The target is a DUF4440 domain-containing protein from Spirosoma.

Target sequence: MKTDVILDQDEVAIQQIFSQLATAWNTGDAVAFGQCLTKDCDYVTFTGQHIKGRQENQQIHHDLFNSWALKGSILHAGSEPPTIAFLSDAIALIHSTGTIQLRFQKKPPIDRLSIQTTVLIKTGDGWKVRAFHNCRVQKPGLFQRLLMAFKSK

Starting nanobody, numbered sequentially along the chain: QVQLVESGGGSVQAGGSLRLSCAASGTTGKFYSPGWFRQAPGKEREGVAALVVLFGGAYYADSVKGRFTVSLDNAKNTVYLQMNSLKPEDTALYYCAADKKKDNTPTPSNIIGYWGQGTQVTVSA

Backbone model:
């Protein structure tokens, strides 16, 4: 059974990984972004592309951070804190939300919130992202809400 | 060699609609962040809409959100901008933009930005 001290230390370290990822995004630092990942990290993008490993992740994020649209973009964490479930002393399952604000937007686009499922493992170098899966939070439209109400009858 | 060609501009009354197209030719590999920007006379260039293919779909400038829709036809390598409820302040030269890798080798700065010639949109009161 983990003690409050043990949970606080690992929870803080995991939160620092997410802070480091956000800082890497916000400064366009693909190497720093990649250092948060294990060498064999499985990374699934919002559109379902499976990026395999740290090296491919660094290259893709480098390219994106230099694109006309994502250069100068800001990654914003969602208003609710991440949820952390320890599957063992060395494996954590995290759900978090966030959104990306592009340089030409005045406000974070909260209608484009994403949710992530993240698996971290505790390595000799600390906690690292082993798997990451991004998904857009979508709300049903008025027509879909009406359709669901009819089906509940 | 990649070429971006815009079309669909023109003159329209306030409240009207236009659909801009941007066709890409001579391209291999994936585009990163195809989209649109605009520039009115005497003003700075501003981003209008972007599709960030790997990271979440469509993004819009606050001034056009709800009125403009960007989309992509992958089969034709064509990006569209549907502009509804047009206002005089939307008057500008509209450019299509995209980024693409130079080649398949992993090198630093292996991405090139491409811009078209622009298509004029004029919205009269």
């Amino acid at each position: 059974m983990k003690t409050d001290v043990i949970l606080d230390q690992d929870e803080v370290a995991i939160q620092q990984i997410f802070s480091q990822l956000a800082t890497a995004w916000n400064t366009g630092d693909a190497v720093a972004f990649g250092q948060c990942l294990t060498k064999d990290c499985d990374y699934v993008t919002f559109t379902g592309q499976h990026i395999k490993g740290r090296q491919e992740n660094q290259q893709i994020h480098h390219d994106l951070f230099n694109s006309w649209a994502l250069k100068g973009s800001i990654l914003h964490a969602g208003s609710e804190p991440p949820t952390i479930a320890f599957l063992s002393d060395a494996i954590a399952l995290i759900h978090s939300t966030g959104t990306i604000q592009l340089r030409f937007q005045k406000k974070p686009p909260i209608d484009r919130l994403s949710i992530q499922t993240t698996v971290l493992i505790k390595t000799g170098d600390g906690w690292k992202v082993r798997a990451f899966h991004n998904c857009r939070v979508q709300k049903p439209g008025l027509f879909q809400r009406l359709l669901m109400a009819f089906k509940s009858k | 060699q990649v070429q971006l060609v815009e079309s669909g501009g023109g003159s329209v009354q306030a409240g009207g609609s236009l659909r801009l197209s941007c066709a890409a030719s001579g391209t291999t590999g994936k585009f990163y962040s195809p989209g649109w920007f605009r520039q009115a006379p005497g003003k700075e260039r501003e981003g209008v809409a972007a599709l960030v293919v790997l990271f979440g779909g469509a993004y819009y400038a606050d001034s056009v959100k709800g009125r403009f829709t960007v989309s992509l036809d992958n089969a034709k390598n064509t990006v569209y901008l549907q502009m509804n409820s047009l206002k005089p302040e939307d008057t500008a030269l509209y450019y299509c933009a995209a980024d693409k890798k130079k080649d398949n080798t992993p090198t630093p700065s292996n991405i090139i930005g491409y811009w078209g010639q622009g298509t004029q949109v004029t919205v009269s009161a």

All structures here are modeled, so every effect on binding is a prediction, not a measurement.

## Round 1: V52M and G56W

Do V52M and G56W send predicted binding up, down or nowhere? Sharply down. In CDR2, V52 rests against target L70, and the backbone of G56 hydrogen-bonds to target R112. The variant has no reliable bound structure, perhaps because one or both larger side chains cannot fit. The starting nanobody remains the working design.

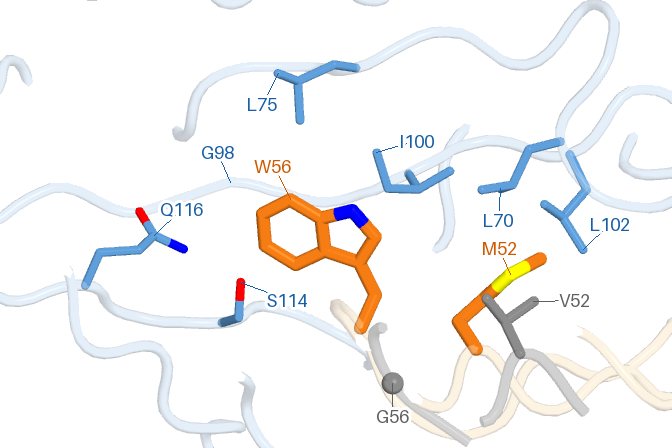
V52M and G56W near target L70, I100 and L102, with old side chains gray, new ones orange and target residues blue. Each close-up shows one of several predicted models, with close polar atoms joined by dashes; the text goes by what most predictions agree on, which may be fewer bonds.

## Round 2: N110R and I111Y

What happens if we go with N110R and I111Y? Predicted binding weakens. These CDR3 positions face a target helix, where R110 gains a backbone hydrogen bond to D63 and Y111 lies against D63 as isoleucine did. Over in CDR2, F55 trades contacts, V53 loses its hydrogen bond to target T47, and L54 leaves target Q49. Those distant losses may outweigh the local gain. Both substitutions are dropped.

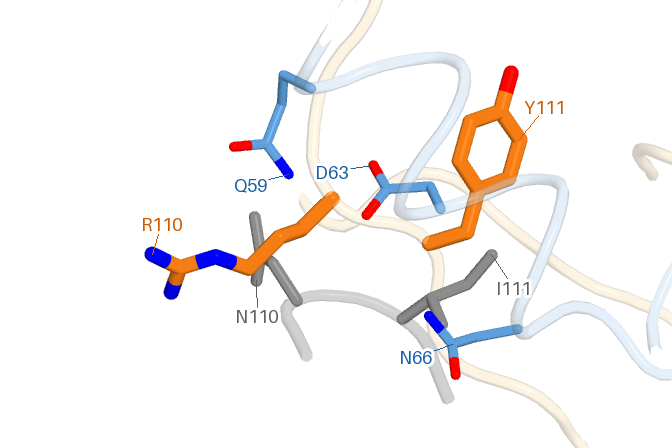
N110R and I111Y beside target Q59, D63 and N66.

## Round 3: P108G

Does P108G compromise recognition of the target? No, predicted recognition improves. This CDR3 proline only grazes target H62, whereas glycine makes a backbone hydrogen bond to target Q59. The binder's F55 also exchanges target Y43 for L70 and I100. Removing proline's rigid ring plausibly lets the loop settle against the helix. P108G joins the working design.

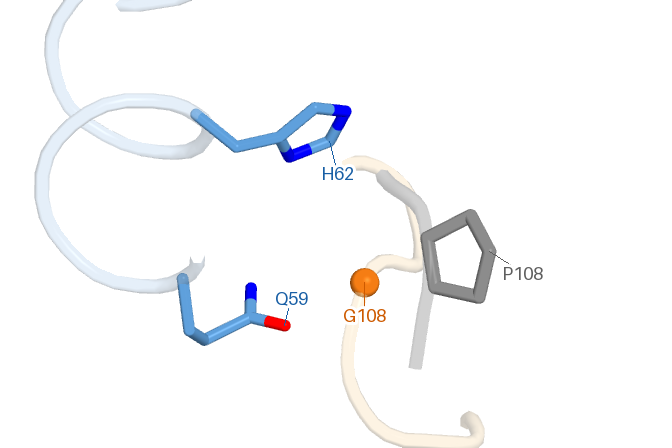
P108G with target Q59 and H62.

## Round 4: Y32F and G57Q

How do Y32F and G57Q look for binding? Promising: the model favors them. In CDR1, F32 gives up tyrosine's hydrogen bond to target D63 but still lies against D63 and L64, and adds S67. In CDR2, glutamine reaches target F46, R112 and R136, where glycine merely brushed R112. Its long, uncharged side chain may suit this mixed aromatic and basic patch, though either substitution could explain the gain. Both are kept.

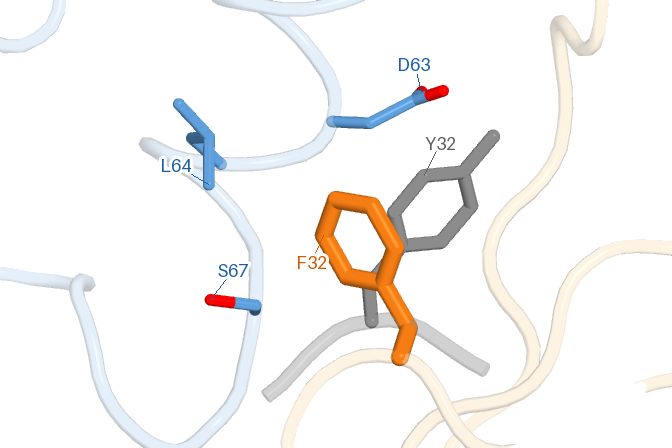
Y32F with target D63, L64 and S67.

## Round 5: F55V

Should we prioritize F55V when choosing binders to make? No, predicted binding falls steeply. The F55 ring in CDR2 nestles among target W25, F46, L64 and L70, and with valine the model finds no convincing complex. Valine is also hydrophobic, but probably too short to fill this pocket. F55 stays.

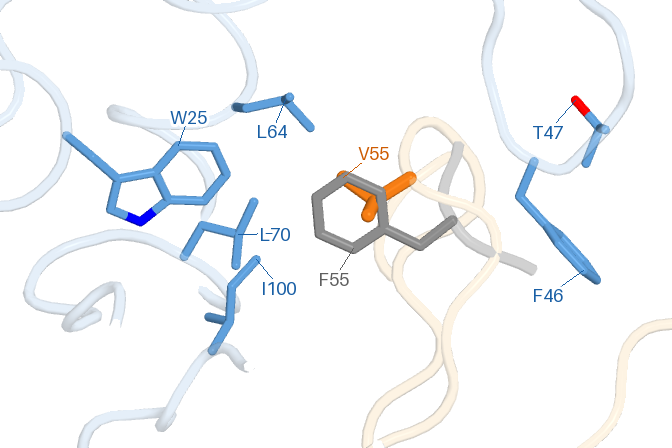
F55V amid target W25, F46, L64 and L70.

## Round 6: S33T and N110G

Up, down or flat: where do S33T and N110G take predicted binding? Up. In CDR1, S33 only skims the target's S67–A69 loop, while T33 packs against S67 and A69 and makes a backbone hydrogen bond to W68. In CDR3, position 110 remains at the fringe, near target D63. Threonine's extra methyl group may snug up the fit, but its effect cannot be separated from the glycine's. Both enter the working design.

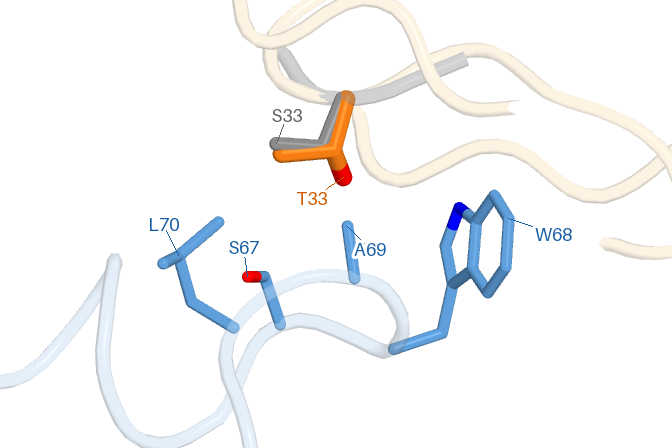
S33T along target S67, W68, A69 and L70.

## Round 7: S109G

What does S109G do to binding? Very little, in the model. This CDR3 serine has no stable contact with the target, and glycine just brushes target Q59, so little seems to be at stake. The working design keeps serine.

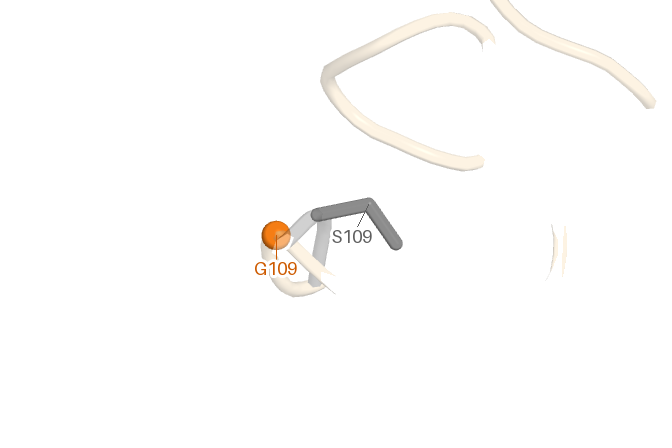
S109G, with no target residue close enough to be drawn.

## Round 8: F55W and D99T

Do F55W and D99T compromise recognition? Yes, severely, the model predicts. F55 fills the hydrophobic pocket, while D99 in CDR3 touches target S67 and hydrogen-bonds to the backbone of target W68. No dependable complex emerges for the variant. Tryptophan might crowd the pocket, or threonine might fail to replace aspartate's hydrogen bond; this round cannot tell which. Neither is kept.

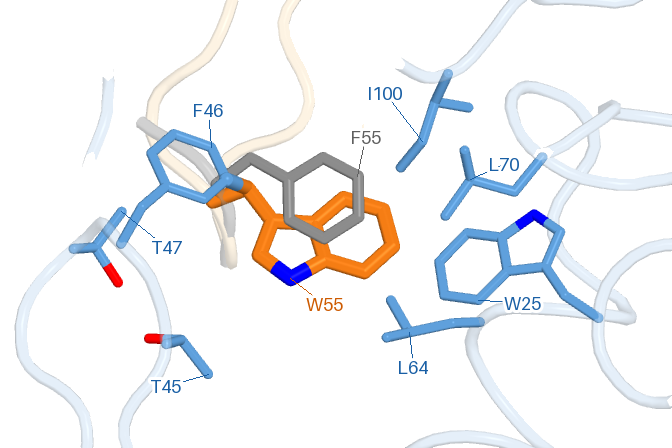
F55W among target W25, F46, L64, L70 and I100.

## Round 9: T33V

How does T33V look? Unremarkable, with predicted binding about the same. Valine retains the contact with target S67 and the backbone hydrogen bond to W68, and leans on W68 in place of A69. Since valine resembles threonine in shape, the hydroxyl appears dispensable here. T33 remains.

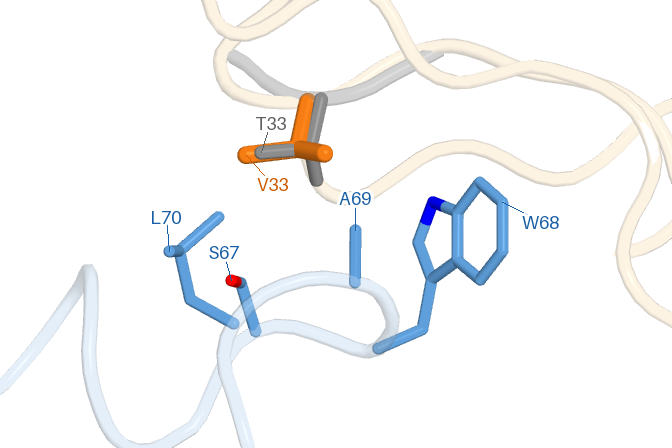
T33V beside target S67, W68 and A69.

## Round 10: P106G and T107P

Do P106G and T107P deserve priority? Not particularly, as predicted binding holds level. In CDR3, glycine loses P106's faint contacts with target Q49, E56 and I60, while P107 keeps threonine's contact with E56 and adds I60. The small changes may offset each other, and the working design stands.

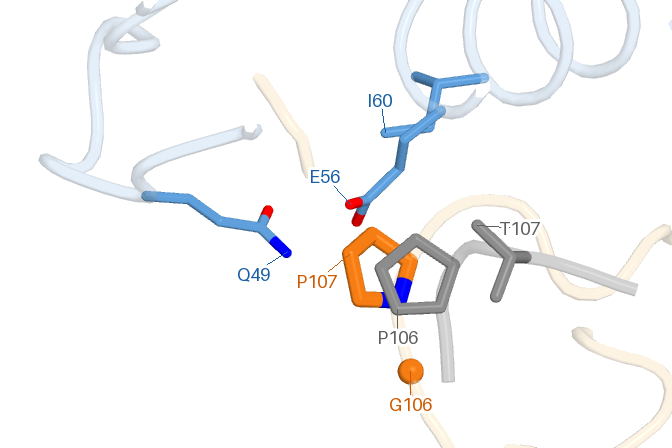
P106G and T107P near target Q49, E56 and I60, with the old binder laid onto the new pose.

## Round 11: F55W and I111V

Is predicted binding up, down or flat with F55W and I111V? Flat. W55 still meets target W25, L70 and I100, though no longer F46 or L64. V111 holds on to target D63 but loses S67. The pocket can apparently accept tryptophan, which points to D99T as the likelier problem in round 8, although D99T is not tested alone. Neither substitution is adopted.

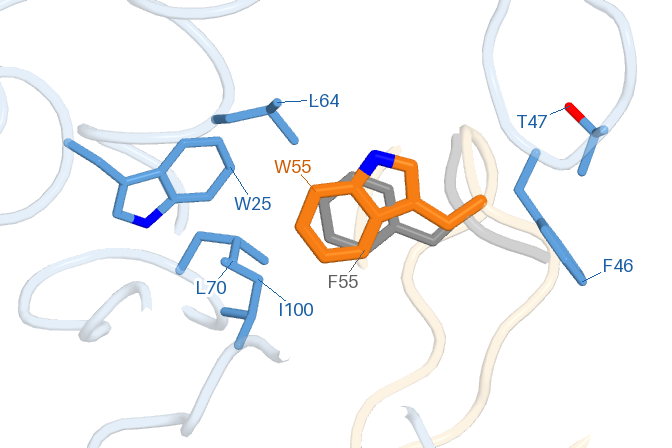
F55W with target W25, F46, L64, L70 and I100.

## Round 12: T107H

What happens with T107H? Predicted binding is roughly unchanged. Histidine keeps the contact with target E56 and adds a hydrogen bond to it, but the binder's K101 loses its salt bridge to target D63. One polar interaction may simply be replacing another. T107 stays.

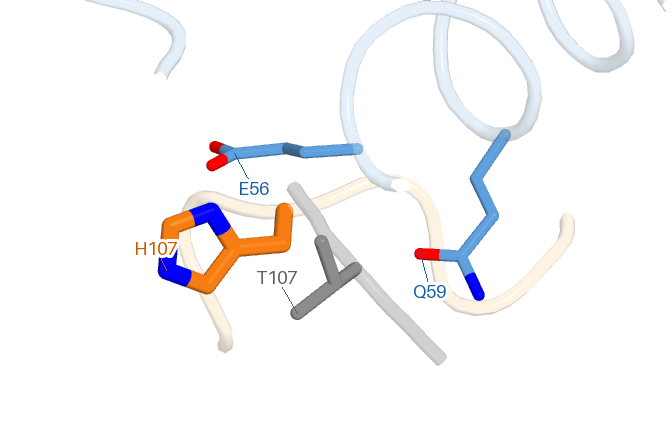
T107H next to target E56 and Q59.

## Round 13: A58G and G108Y

Do A58G and G108Y compromise recognition? No, it is predicted to stay much the same. Position 58 in CDR2 hydrogen-bonds to target R112 through its backbone, which glycine preserves. Y108 rests on target I60, whereas G108 by now only grazes Q59. This suggests that round 3 owed more to losing proline than to glycine's small size. The pair is not carried forward.

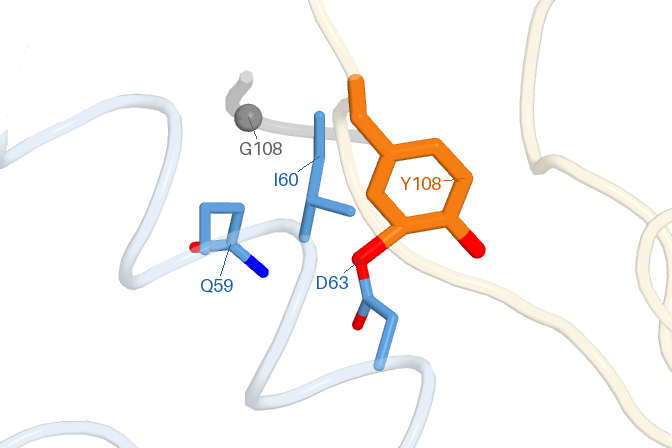
G108Y near target Q59, I60 and D63, with the old binder laid onto the new pose.

## Round 14: V52F and F55Y

How do V52F and F55Y look for binding? Very poor: predicted binding deteriorates greatly. V52 and F55 both contact target L70, and the variant yields no trustworthy bound structure. A ring at 52 may be too bulky, echoing round 1, or tyrosine's hydroxyl may be unwelcome in the nonpolar pocket at 55. Both are rejected.

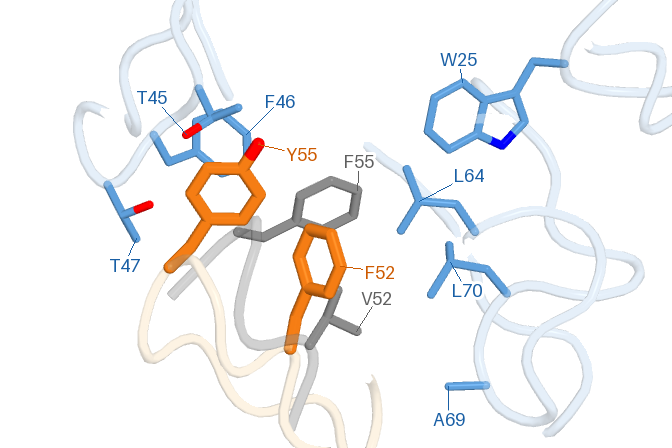
V52F and F55Y near target W25, F46, L64 and L70, with the variant laid onto the earlier design's pose.

## Round 15: P34M and Y59F

Should we prioritize P34M and Y59F? No, predicted binding drops a long way. In CDR1, methionine only brushes target W68, as proline did, but neighboring T33 loses its hydrogen bond to that residue. In CDR2, F59 retains target L102 and Q105 while losing P109 and R112. The binder's T107 also leaves target E56. Proline may brace CDR1, and tyrosine's hydroxyl may extend the ring's reach, so either loss could be responsible. P34 and Y59 stay.

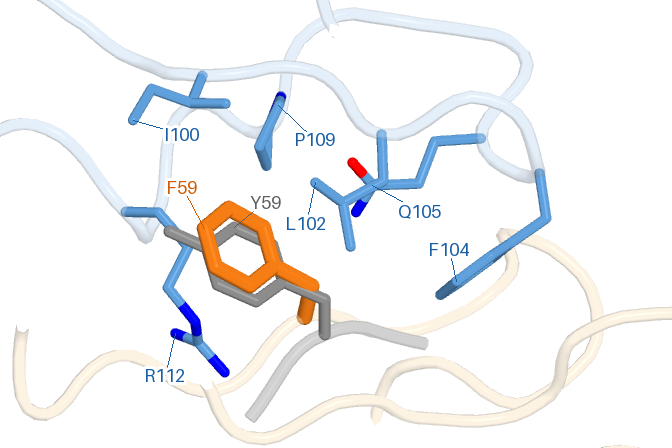
Y59F among target L102, Q105, P109 and R112.

## Round 16: P106S

Up, down or flat: how does P106S affect predicted binding? Flat. Serine replaces proline's glancing contacts with a hydrogen bond to target Q49. A bond at the edge of an interface competes with water, which may explain the lack of benefit. The working design keeps P106.

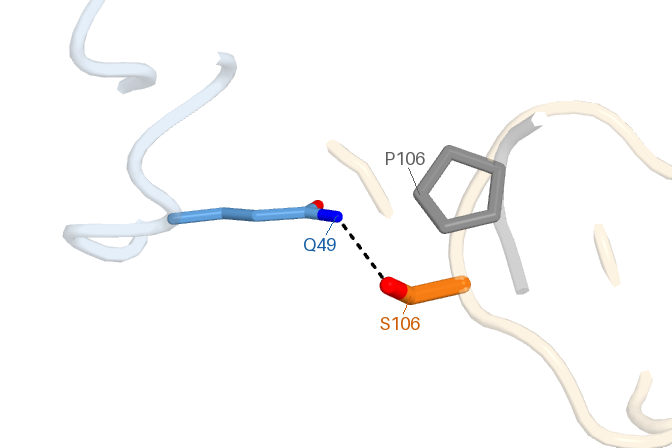
P106S and target Q49, with the old binder laid onto the new pose.

## What the predictions favor

The best design is the one from round 6, carrying Y32F, S33T, G57Q, P108G and N110G. Its modeled interface is confident, and its predicted binding is far better than that of the starting nanobody.

Final sequence: QVQLVESGGGSVQAGGSLRLSCAASGTTGKFFTPGWFRQAPGKEREGVAALVVLFGQAYYADSVKGRFTVSLDNAKNTVYLQMNSLKPEDTALYYCAADKKKDNTPTGSGIIGYWGQGTQVTVSA

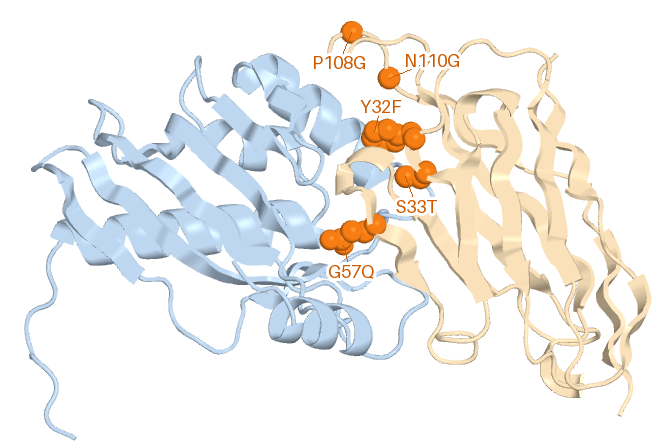
The final complex, with the target pale blue, the binder pale orange and side chains that differ from the start as orange spheres.

The predictions favor a large, nonpolar aromatic at binder position 55, filling the pocket of target W25, F46, L64, L70 and I100. Around it, they favor compact V52, glycine at 56, Q57 reaching toward the target's arginines, and Y59 spanning target L102, Q105, P109 and R112. The target's S67–A69 loop is best met by a small branched residue at 33 and by D99, which bonds to its backbone, while F32 covers the neighboring helix.

Binder positions 106 to 109 are more forgiving, provided 108 is not proline, and extra hydrogen bonds from 106 or 107 bring no predicted gain. The clearest thing to avoid is shrinking F55 to valine. On the weaker evidence of paired substitutions, the models also discourage adding bulk at 52, 56, 110 or 111, putting tyrosine at 55, and replacing P34, Y59 or D99.